# Fitting a Nanobody to a Helical Face and Its Neighbouring Loop

A glutamate projects from a helix of the target, carrying a negative charge beside a patch of leucines and alanines. The target is the gamma-butyrobetaine hydroxylase-like N-terminal domain-containing protein from Anatilimnocola, possibly just one domain of it, and the binder is a nanobody. All structures and binding outcomes here are computed rather than measured.

Target sequence: MSADFATIPPQSVRRDHSAGVLHIAWHDGLAAAVKYPLVRVACSCARCVDEVTGKRLIDITDIDPLVIAQELQGVGSYAIRIQWSDGHNTGLYTWPQLRALSESSVA

Starting nanobody: QVQLQESGGGLVQAGGSLRLSCAASGSISGIILEGWYRQAPGKQREFVAISVGGYLIYAGSVKGRFTISRDNAKNTVYLQMNSLEPEDTAVYYCNVITGKGRYWGQGTQVTVSA

This is the structural model for those sequences.
Amino acid sequence: MSADFATIPPQSVRRDHSAGVLHIAWHDGLAAAVKYPLVRVACSCARCVDEVTGKRLIDITDIDPLVIAQELQGVGSYAIRIQWSDGHNTGLYTWPQLRALSESSVA
Amino acid sequence: QVQLQESGGGLVQAGGSLRLSCAASGSISGIILEGWYRQAPGKQREFVAISVGGYLIYAGSVKGRFTISRDNAKNTVYLQMNSLEPEDTAVYYCNVITGKGRYWGQGTQVTVSA
Repeated sequence: MSADFATIPPQSVRRDHSAGVLHIAWHDGLAAAVKYPLVRVACSCARCVDEVTGKRLIDITDIDPLVIAQELQGVGSYAIRIQWSDGHNTGLYTWPQLRALSESSVA
Repeated sequence: QVQLQESGGGLVQAGGSLRLSCAASGSISGIILEGWYRQAPGKQREFVAISVGGYLIYAGSVKGRFTISRDNAKNTVYLQMNSLEPEDTAVYYCNVITGKGRYWGQGTQVTVSA
């Protein structure tokens, strides 16, 4: 299992508004460009996922395909918070989550 | 704690079909991503298919042949594999991500003979 890289911060996270992607480079050499709507729909906050039932309250059809990550903030050593152009700012994106999105965005 | 159990692997001739199942139990609230990875002998584990918020992503090598789906009542994720090729031979792993972490099944062997 290669989960060790997903338990530490990535090497870099960089916004690219012209391409509409989040560039993520990992310490094992994996580099990915993850589309903003894909990151946005992966939000796990209580407004996006019902904490009691575990059911997602949003899906990709709810997301503006032109959504932009306006700001990134580190949260401790385990996640980032993203201010989205649709006004959503309550979600944390943990390293395992971002790693899985990165893995699906290469090739 | 999330526990994942894969089933449905086996030996099949090229051109055949298999359906893999991944049953989830335990504290499964808040699934962010779920899907399938595979690892062939001598290779690194690679992504096959994932679902995130209703969006389905497939590796290019399986697109059009494999379909991921979910039965919410059974809390089970499926991978329907059609038109199997010898290059699809691998151990297939179920993967689930929640707000609490990333969880893997033990894997199920798929072997596609020429």

Numbering runs sequentially along each chain and follows no antibody scheme. The glutamate, Glu103, forms a salt bridge with the binder's Arg102 in CDR3 and a hydrogen bond with its framework Tyr37. CDR1 lies against the target's Ala42, Ser44, Gln97 and Leu101, while CDR2 covers Leu38, Ile60 and Ser104. Each step mutates the parent sequence, the best design so far, and is compared with it.

## The CDR loops on the helical face

The first step changes isoleucine 32 to lysine and isoleucine 57 to serine, and predicted binding is much weaker. In the parent, Ile32 of CDR1 rests on the target's Ala42, Ser44 and Gln97, and Ile57 of CDR2 on Leu38 and Ser104. The variant cannot be placed reliably. Both mutations make a hydrophobic contact polar, and either could be responsible.

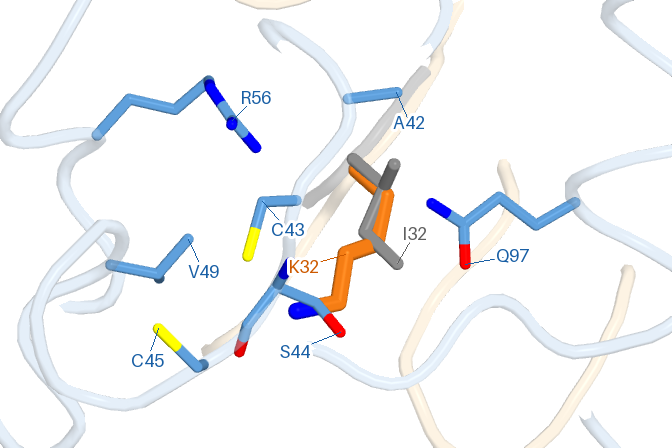
Isoleucine 32 to lysine, laid onto the parent's pose near target Ala42, Ser44 and Gln97, with the old side chain gray, the new one orange and target residues blue. These views use one predicted model apiece and draw its polar contacts as dashes; the text goes by what most predictions agree on, which may be fewer bonds.

Changing isoleucine 57 to tyrosine and arginine 102 to leucine is predicted to diminish binding greatly. Again no dependable pose emerges. Leucine cannot form a salt bridge with the target's Glu103, but the added bulk at binder position 57 may also matter.

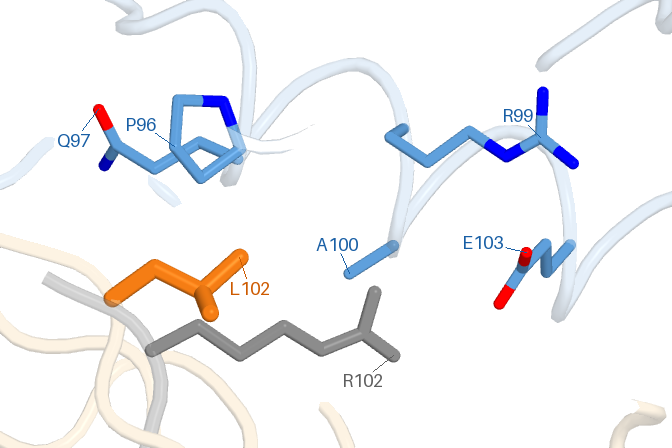
Arginine 102 to leucine, with target Arg99, Ala100 and Glu103.

With valine 52 to tyrosine, in CDR2, predicted affinity is lower. Valine sits on the target's Leu38 and Ala42, whereas tyrosine reaches Val41, Ala42 and Leu101 and gains a backbone hydrogen bond to Arg56. The ring seems to displace its neighbours: the binder's Gly53 loses its backbone bond with target Ile60, and CDR1 loses some packing.

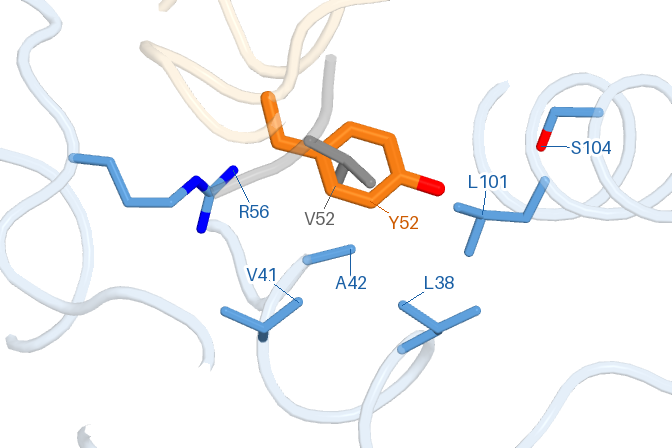
Valine 52 to tyrosine, with target Leu38, Val41, Ala42 and Leu101.

Isoleucine 32 to leucine is predicted to boost binding. Leucine keeps the target's Ser44 and Gln97, trades Ala42 for Val49 and adds a backbone hydrogen bond to Arg56. The two side chains are isomers, so branching farther from the backbone probably gives the better fit. This variant becomes the parent sequence.

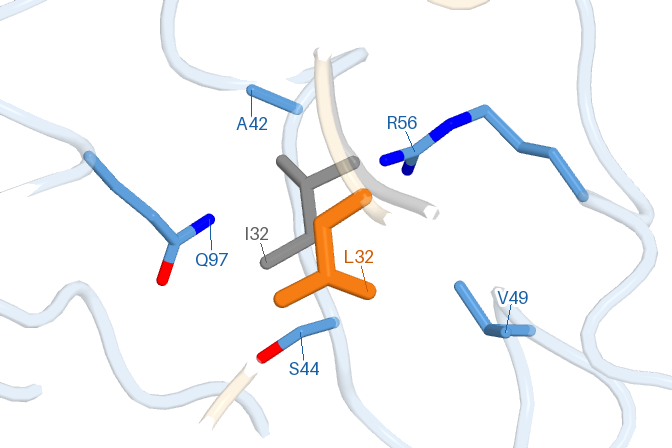
Isoleucine 32 to leucine, with target Ser44, Val49, Arg56 and Gln97.

The next step makes isoleucine 57 to tyrosine alone, and the variant is predicted to bind much more weakly. The ring meets the target's Ser104 but not Leu38, and the binder's Tyr55 comes away from target Val41 and Ile60. A large residue here may push CDR2 out of position.

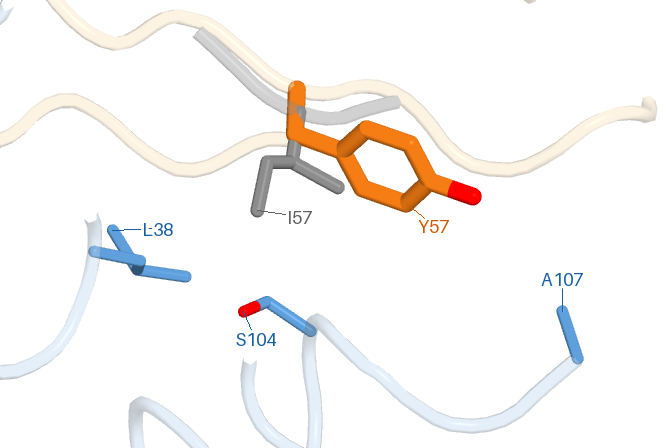
Isoleucine 57 to tyrosine, with target Leu38 and Ser104.

## CDR1 and the target loop

Leucine 32 to tryptophan gives weaker predicted binding. Tryptophan retains the target's Ser44 and Gln97 and the bond to Arg56, but misses Val49. Its broad, flat ring apparently fits this spot less well than leucine's branched tip.

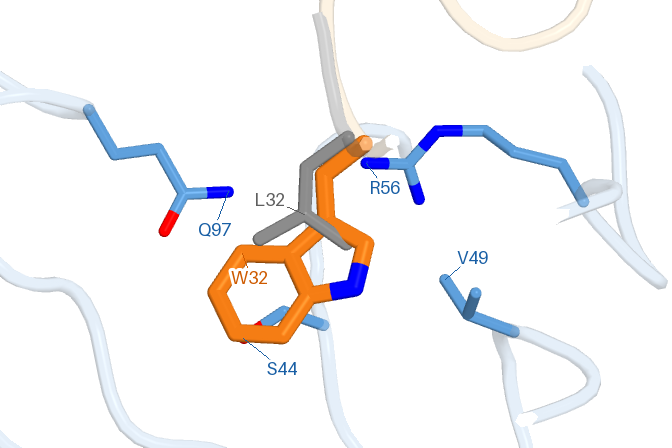
Leucine 32 to tryptophan, with target Ser44, Val49 and Gln97.

For isoleucine 31 to threonine, predicted affinity is far lower. Isoleucine only grazes the target's Gly54, and threonine makes no lasting contact. The binder's Tyr55 and Ile97 also lose some packing, but the contacts hardly explain so large an effect.

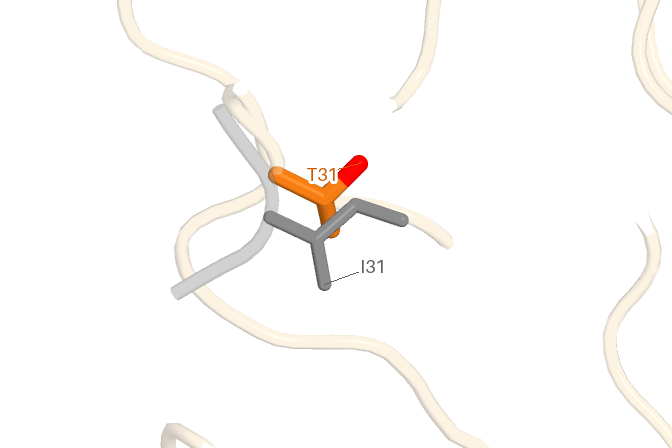
Isoleucine 31 to threonine, with no target residue close enough to draw.

When the mutation is leucine 32 to phenylalanine, the nanobody is predicted to bind more weakly. The ring leaves the target's Ser44 and Val49 for Ala42, Tyr93 and Leu101, keeping Gln97. The pose shifts and the bond to target Arg56 disappears, which suggests that the new packing does not repay the rearrangement.

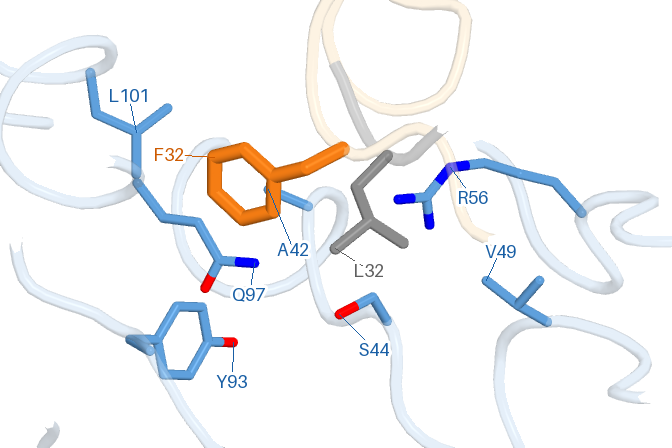
Leucine 32 to phenylalanine, with target Ala42, Tyr93, Gln97 and Leu101.

Glycine 30 to alanine with isoleucine 31 to tryptophan is predicted to boost binding. Alanine brushes the target's Val49 and Gly54, where glycine had no steady partner, and tryptophan forms a backbone-to-backbone hydrogen bond with Gly54. The pair may settle CDR1 against the target loop, though their contributions cannot be separated. Both join the parent sequence.

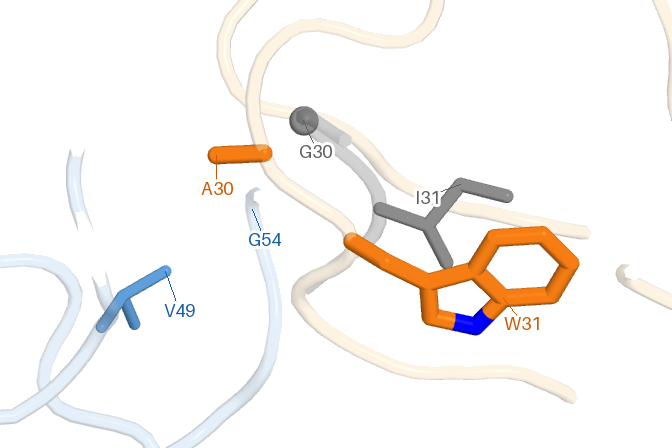
Glycine 30 to alanine and isoleucine 31 to tryptophan, with target Val49 and Gly54.

Serine 29 to phenylalanine leaves predicted binding about the same. A glancing contact with the target's Gly54 gives way to one with Glu51. The position seems too peripheral for a ring to help, and serine stays.

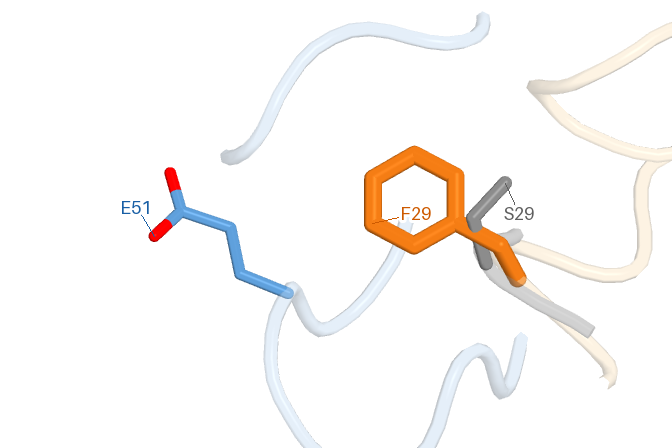
Serine 29 to phenylalanine, with target Glu51.

Combining leucine 32 to arginine with leucine 33 to glycine makes predicted binding far weaker. No credible pose results. One mutation puts a charge where leucine met the target's Val49, and the other removes the side chain covering Ala100, so either may be costly.

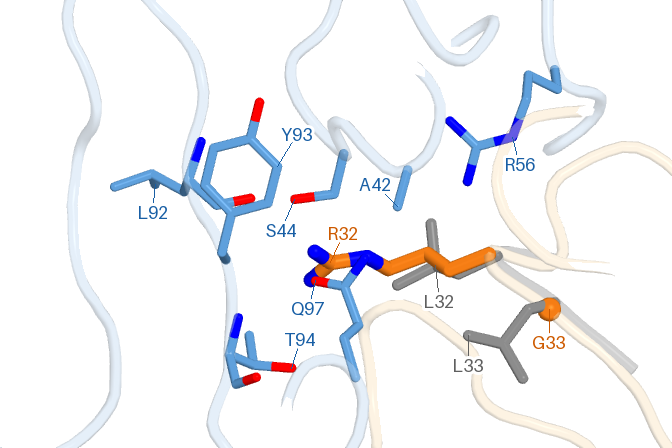
Leucine 32 to arginine and leucine 33 to glycine, laid onto the parent's pose near target Ser44, Tyr93 and Gln97.

## Around the target's Gln97 and Leu38

After isoleucine 97 to tyrosine, in CDR3, predicted affinity is essentially unchanged. Tyrosine keeps isoleucine's contacts with the target's Pro96 and Gln97 and hydrogen-bonds to Thr94. However, the binder's Trp31 loses its bond with target Gly54, so gains and losses may cancel. The parent keeps isoleucine.

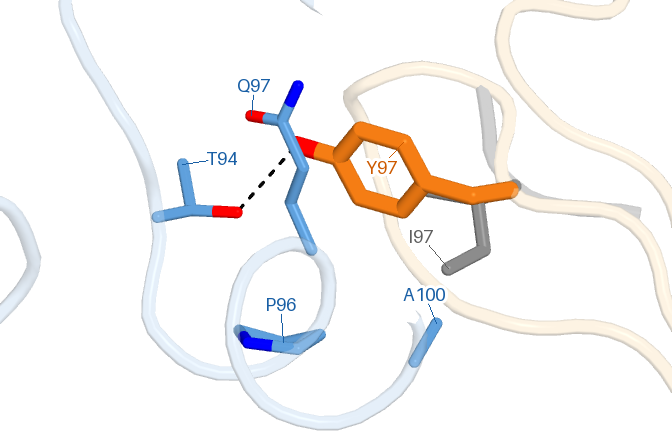
Isoleucine 97 to tyrosine, with target Thr94, Pro96 and Gln97.

Leucine 32 to tyrosine is predicted to diminish binding. The target's Ser44 and Arg56 remain engaged, but Val49 and Gln97 do not. Like the other aromatics at this position, tyrosine fails to reproduce leucine's contact with Val49, a plausible shared cause.

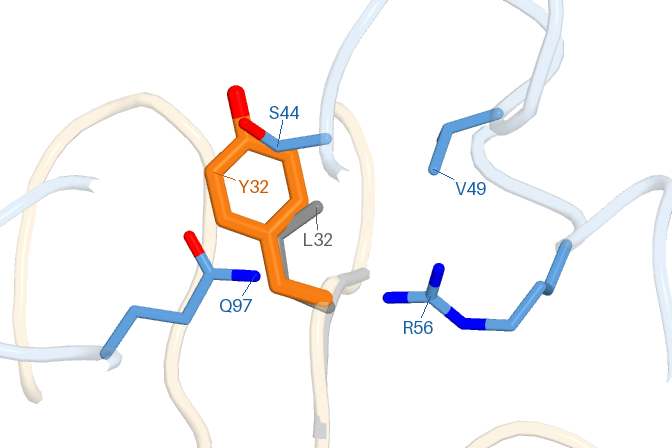
Leucine 32 to tyrosine, with target Ser44, Val49 and Gln97.

A step pairing tryptophan 31 to glutamine with valine 52 to asparagine yields lower predicted affinity. Glutamine only skims the target's Gly54 and Arg56, without the backbone bond. Asparagine exchanges packing on Val41 and Ala42 for a hydrogen bond to the backbone of Leu38. Either loss could account for the result.

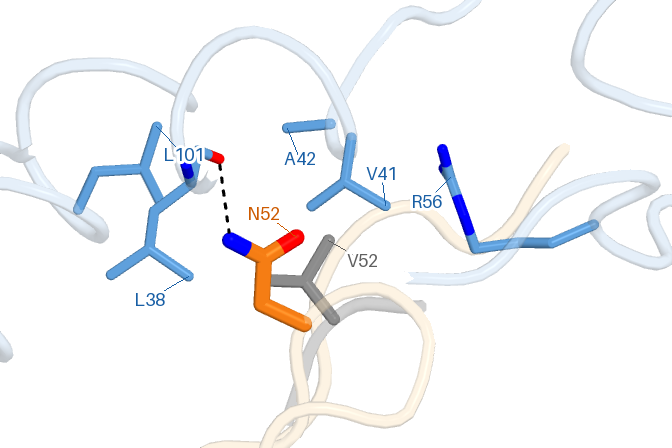
Valine 52 to asparagine, with target Leu38, Val41 and Ala42.

With isoleucine 57 to valine, the nanobody is predicted to bind more tightly. Valine keeps the target's Ser104 and gives up Leu38, which the binder's Val52 now contacts. Tyrosine at position 57 also lost Leu38, so size probably matters more than that contact, with a smaller side chain letting CDR2 settle. Valine is carried forward.

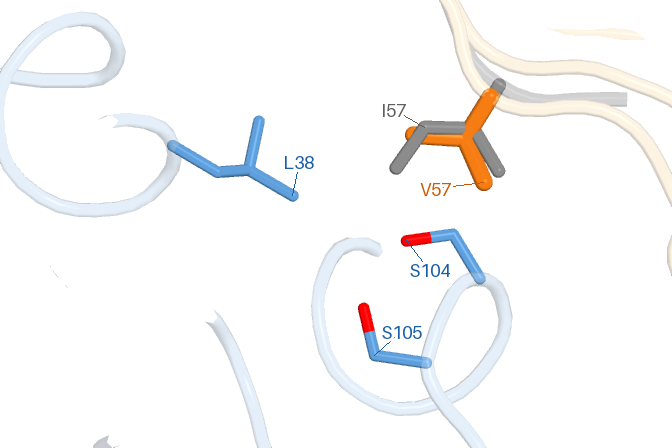
Isoleucine 57 to valine, with target Leu38 and Ser104.

Leucine 32 to isoleucine together with arginine 102 to alanine makes predicted binding much weaker. Isoleucine misses the target's Val49, while alanine gives up Ala100 and the salt bridge to Glu103, merely grazing Pro96. Isoleucine was already less favorable than leucine here, so the drop cannot be assigned to the salt bridge alone.

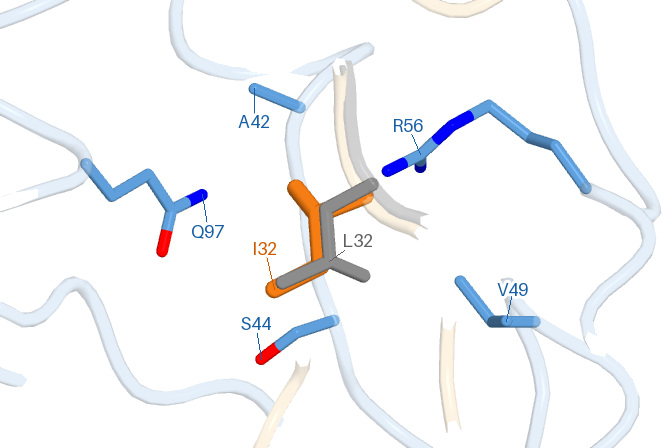
Leucine 32 to isoleucine, with target Ser44, Val49 and Arg56.

For tyrosine 55 to leucine, in CDR2, predicted affinity is lower. Leucine still meets the target's Leu38 and Ile60 but not Pro37, and the binder's Val52 slips off Leu38. Aromatic rings pack well against proline, and the ring's breadth probably helps span this patch.

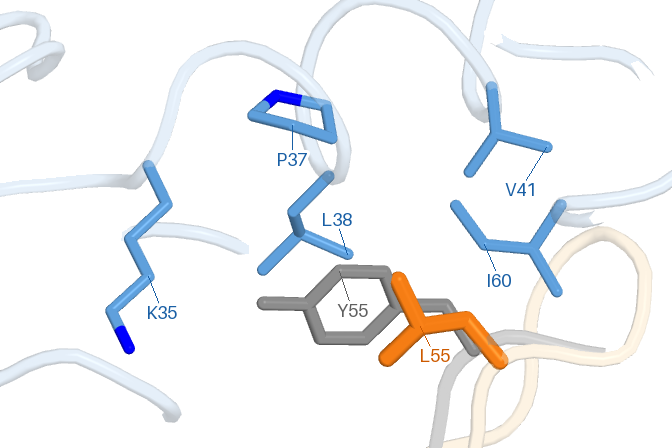
Tyrosine 55 to leucine, with target Pro37, Leu38 and Ile60.

Leucine 33 to valine is predicted to diminish binding. Leucine rests on the target's Ala100, whereas valine makes only faint contact with Gln97, Ala100 and Leu101. The binder's Leu32 also loses target Val49. Valine appears too short to support this part of CDR1.

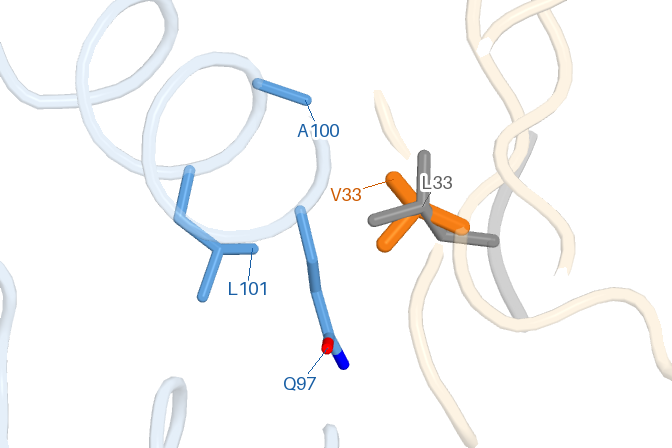
Leucine 33 to valine, with target Gln97, Ala100 and Leu101.

## What the target asks of a binder

The best design differs from the start at Ala30, Trp31, Leu32 and Val57. It is predicted to bind far more tightly, and its interface is modelled with confidence.

Final nanobody: QVQLQESGGGLVQAGGSLRLSCAASGSISAWLLEGWYRQAPGKQREFVAISVGGYLVYAGSVKGRFTISRDNAKNTVYLQMNSLEPEDTAVYYCNVITGKGRYWGQGTQVTVSA

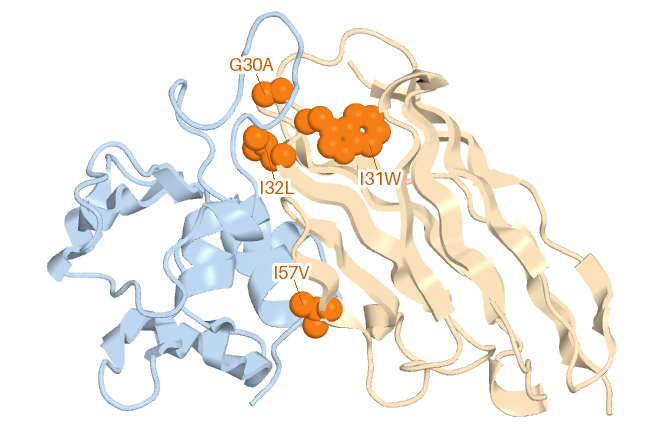
The final complex, with the target pale blue, the binder pale orange and side chains that differ from the start as orange spheres.

In CDR1, the predictions favor leucine at position 32, against the target's Ser44, Val49 and Gln97, and leucine at 33, long enough to cover Ala100. Alanine and tryptophan at 30 and 31 are favored as a pair beside the target loop.

In CDR2, they favor compact valines at 52 and 57 and a broad tyrosine at 55. These cover the target's Pro37, Leu38, Val41, Ala42, Ile60 and Ser104, while the binder's Gly53 bonds to the backbone of Ile60.

The target's Glu103 is met by the binder's Arg102, Tyr37 and Phe47. Keeping the positive charge looks prudent, although arginine was never replaced alone and the framework went untested. Binder positions 29 and 97 tolerate an aromatic without predicted gain.

The predictions disfavor aromatics at 32, 52 and 57, threonine at 31, and smaller side chains at 33 and 55. Charge at 32 also looks risky, though it appeared only in paired mutations. Overall, they favor hydrophobic side chains sized to each spot, with the backbone hydrogen bonds to the target loop left intact.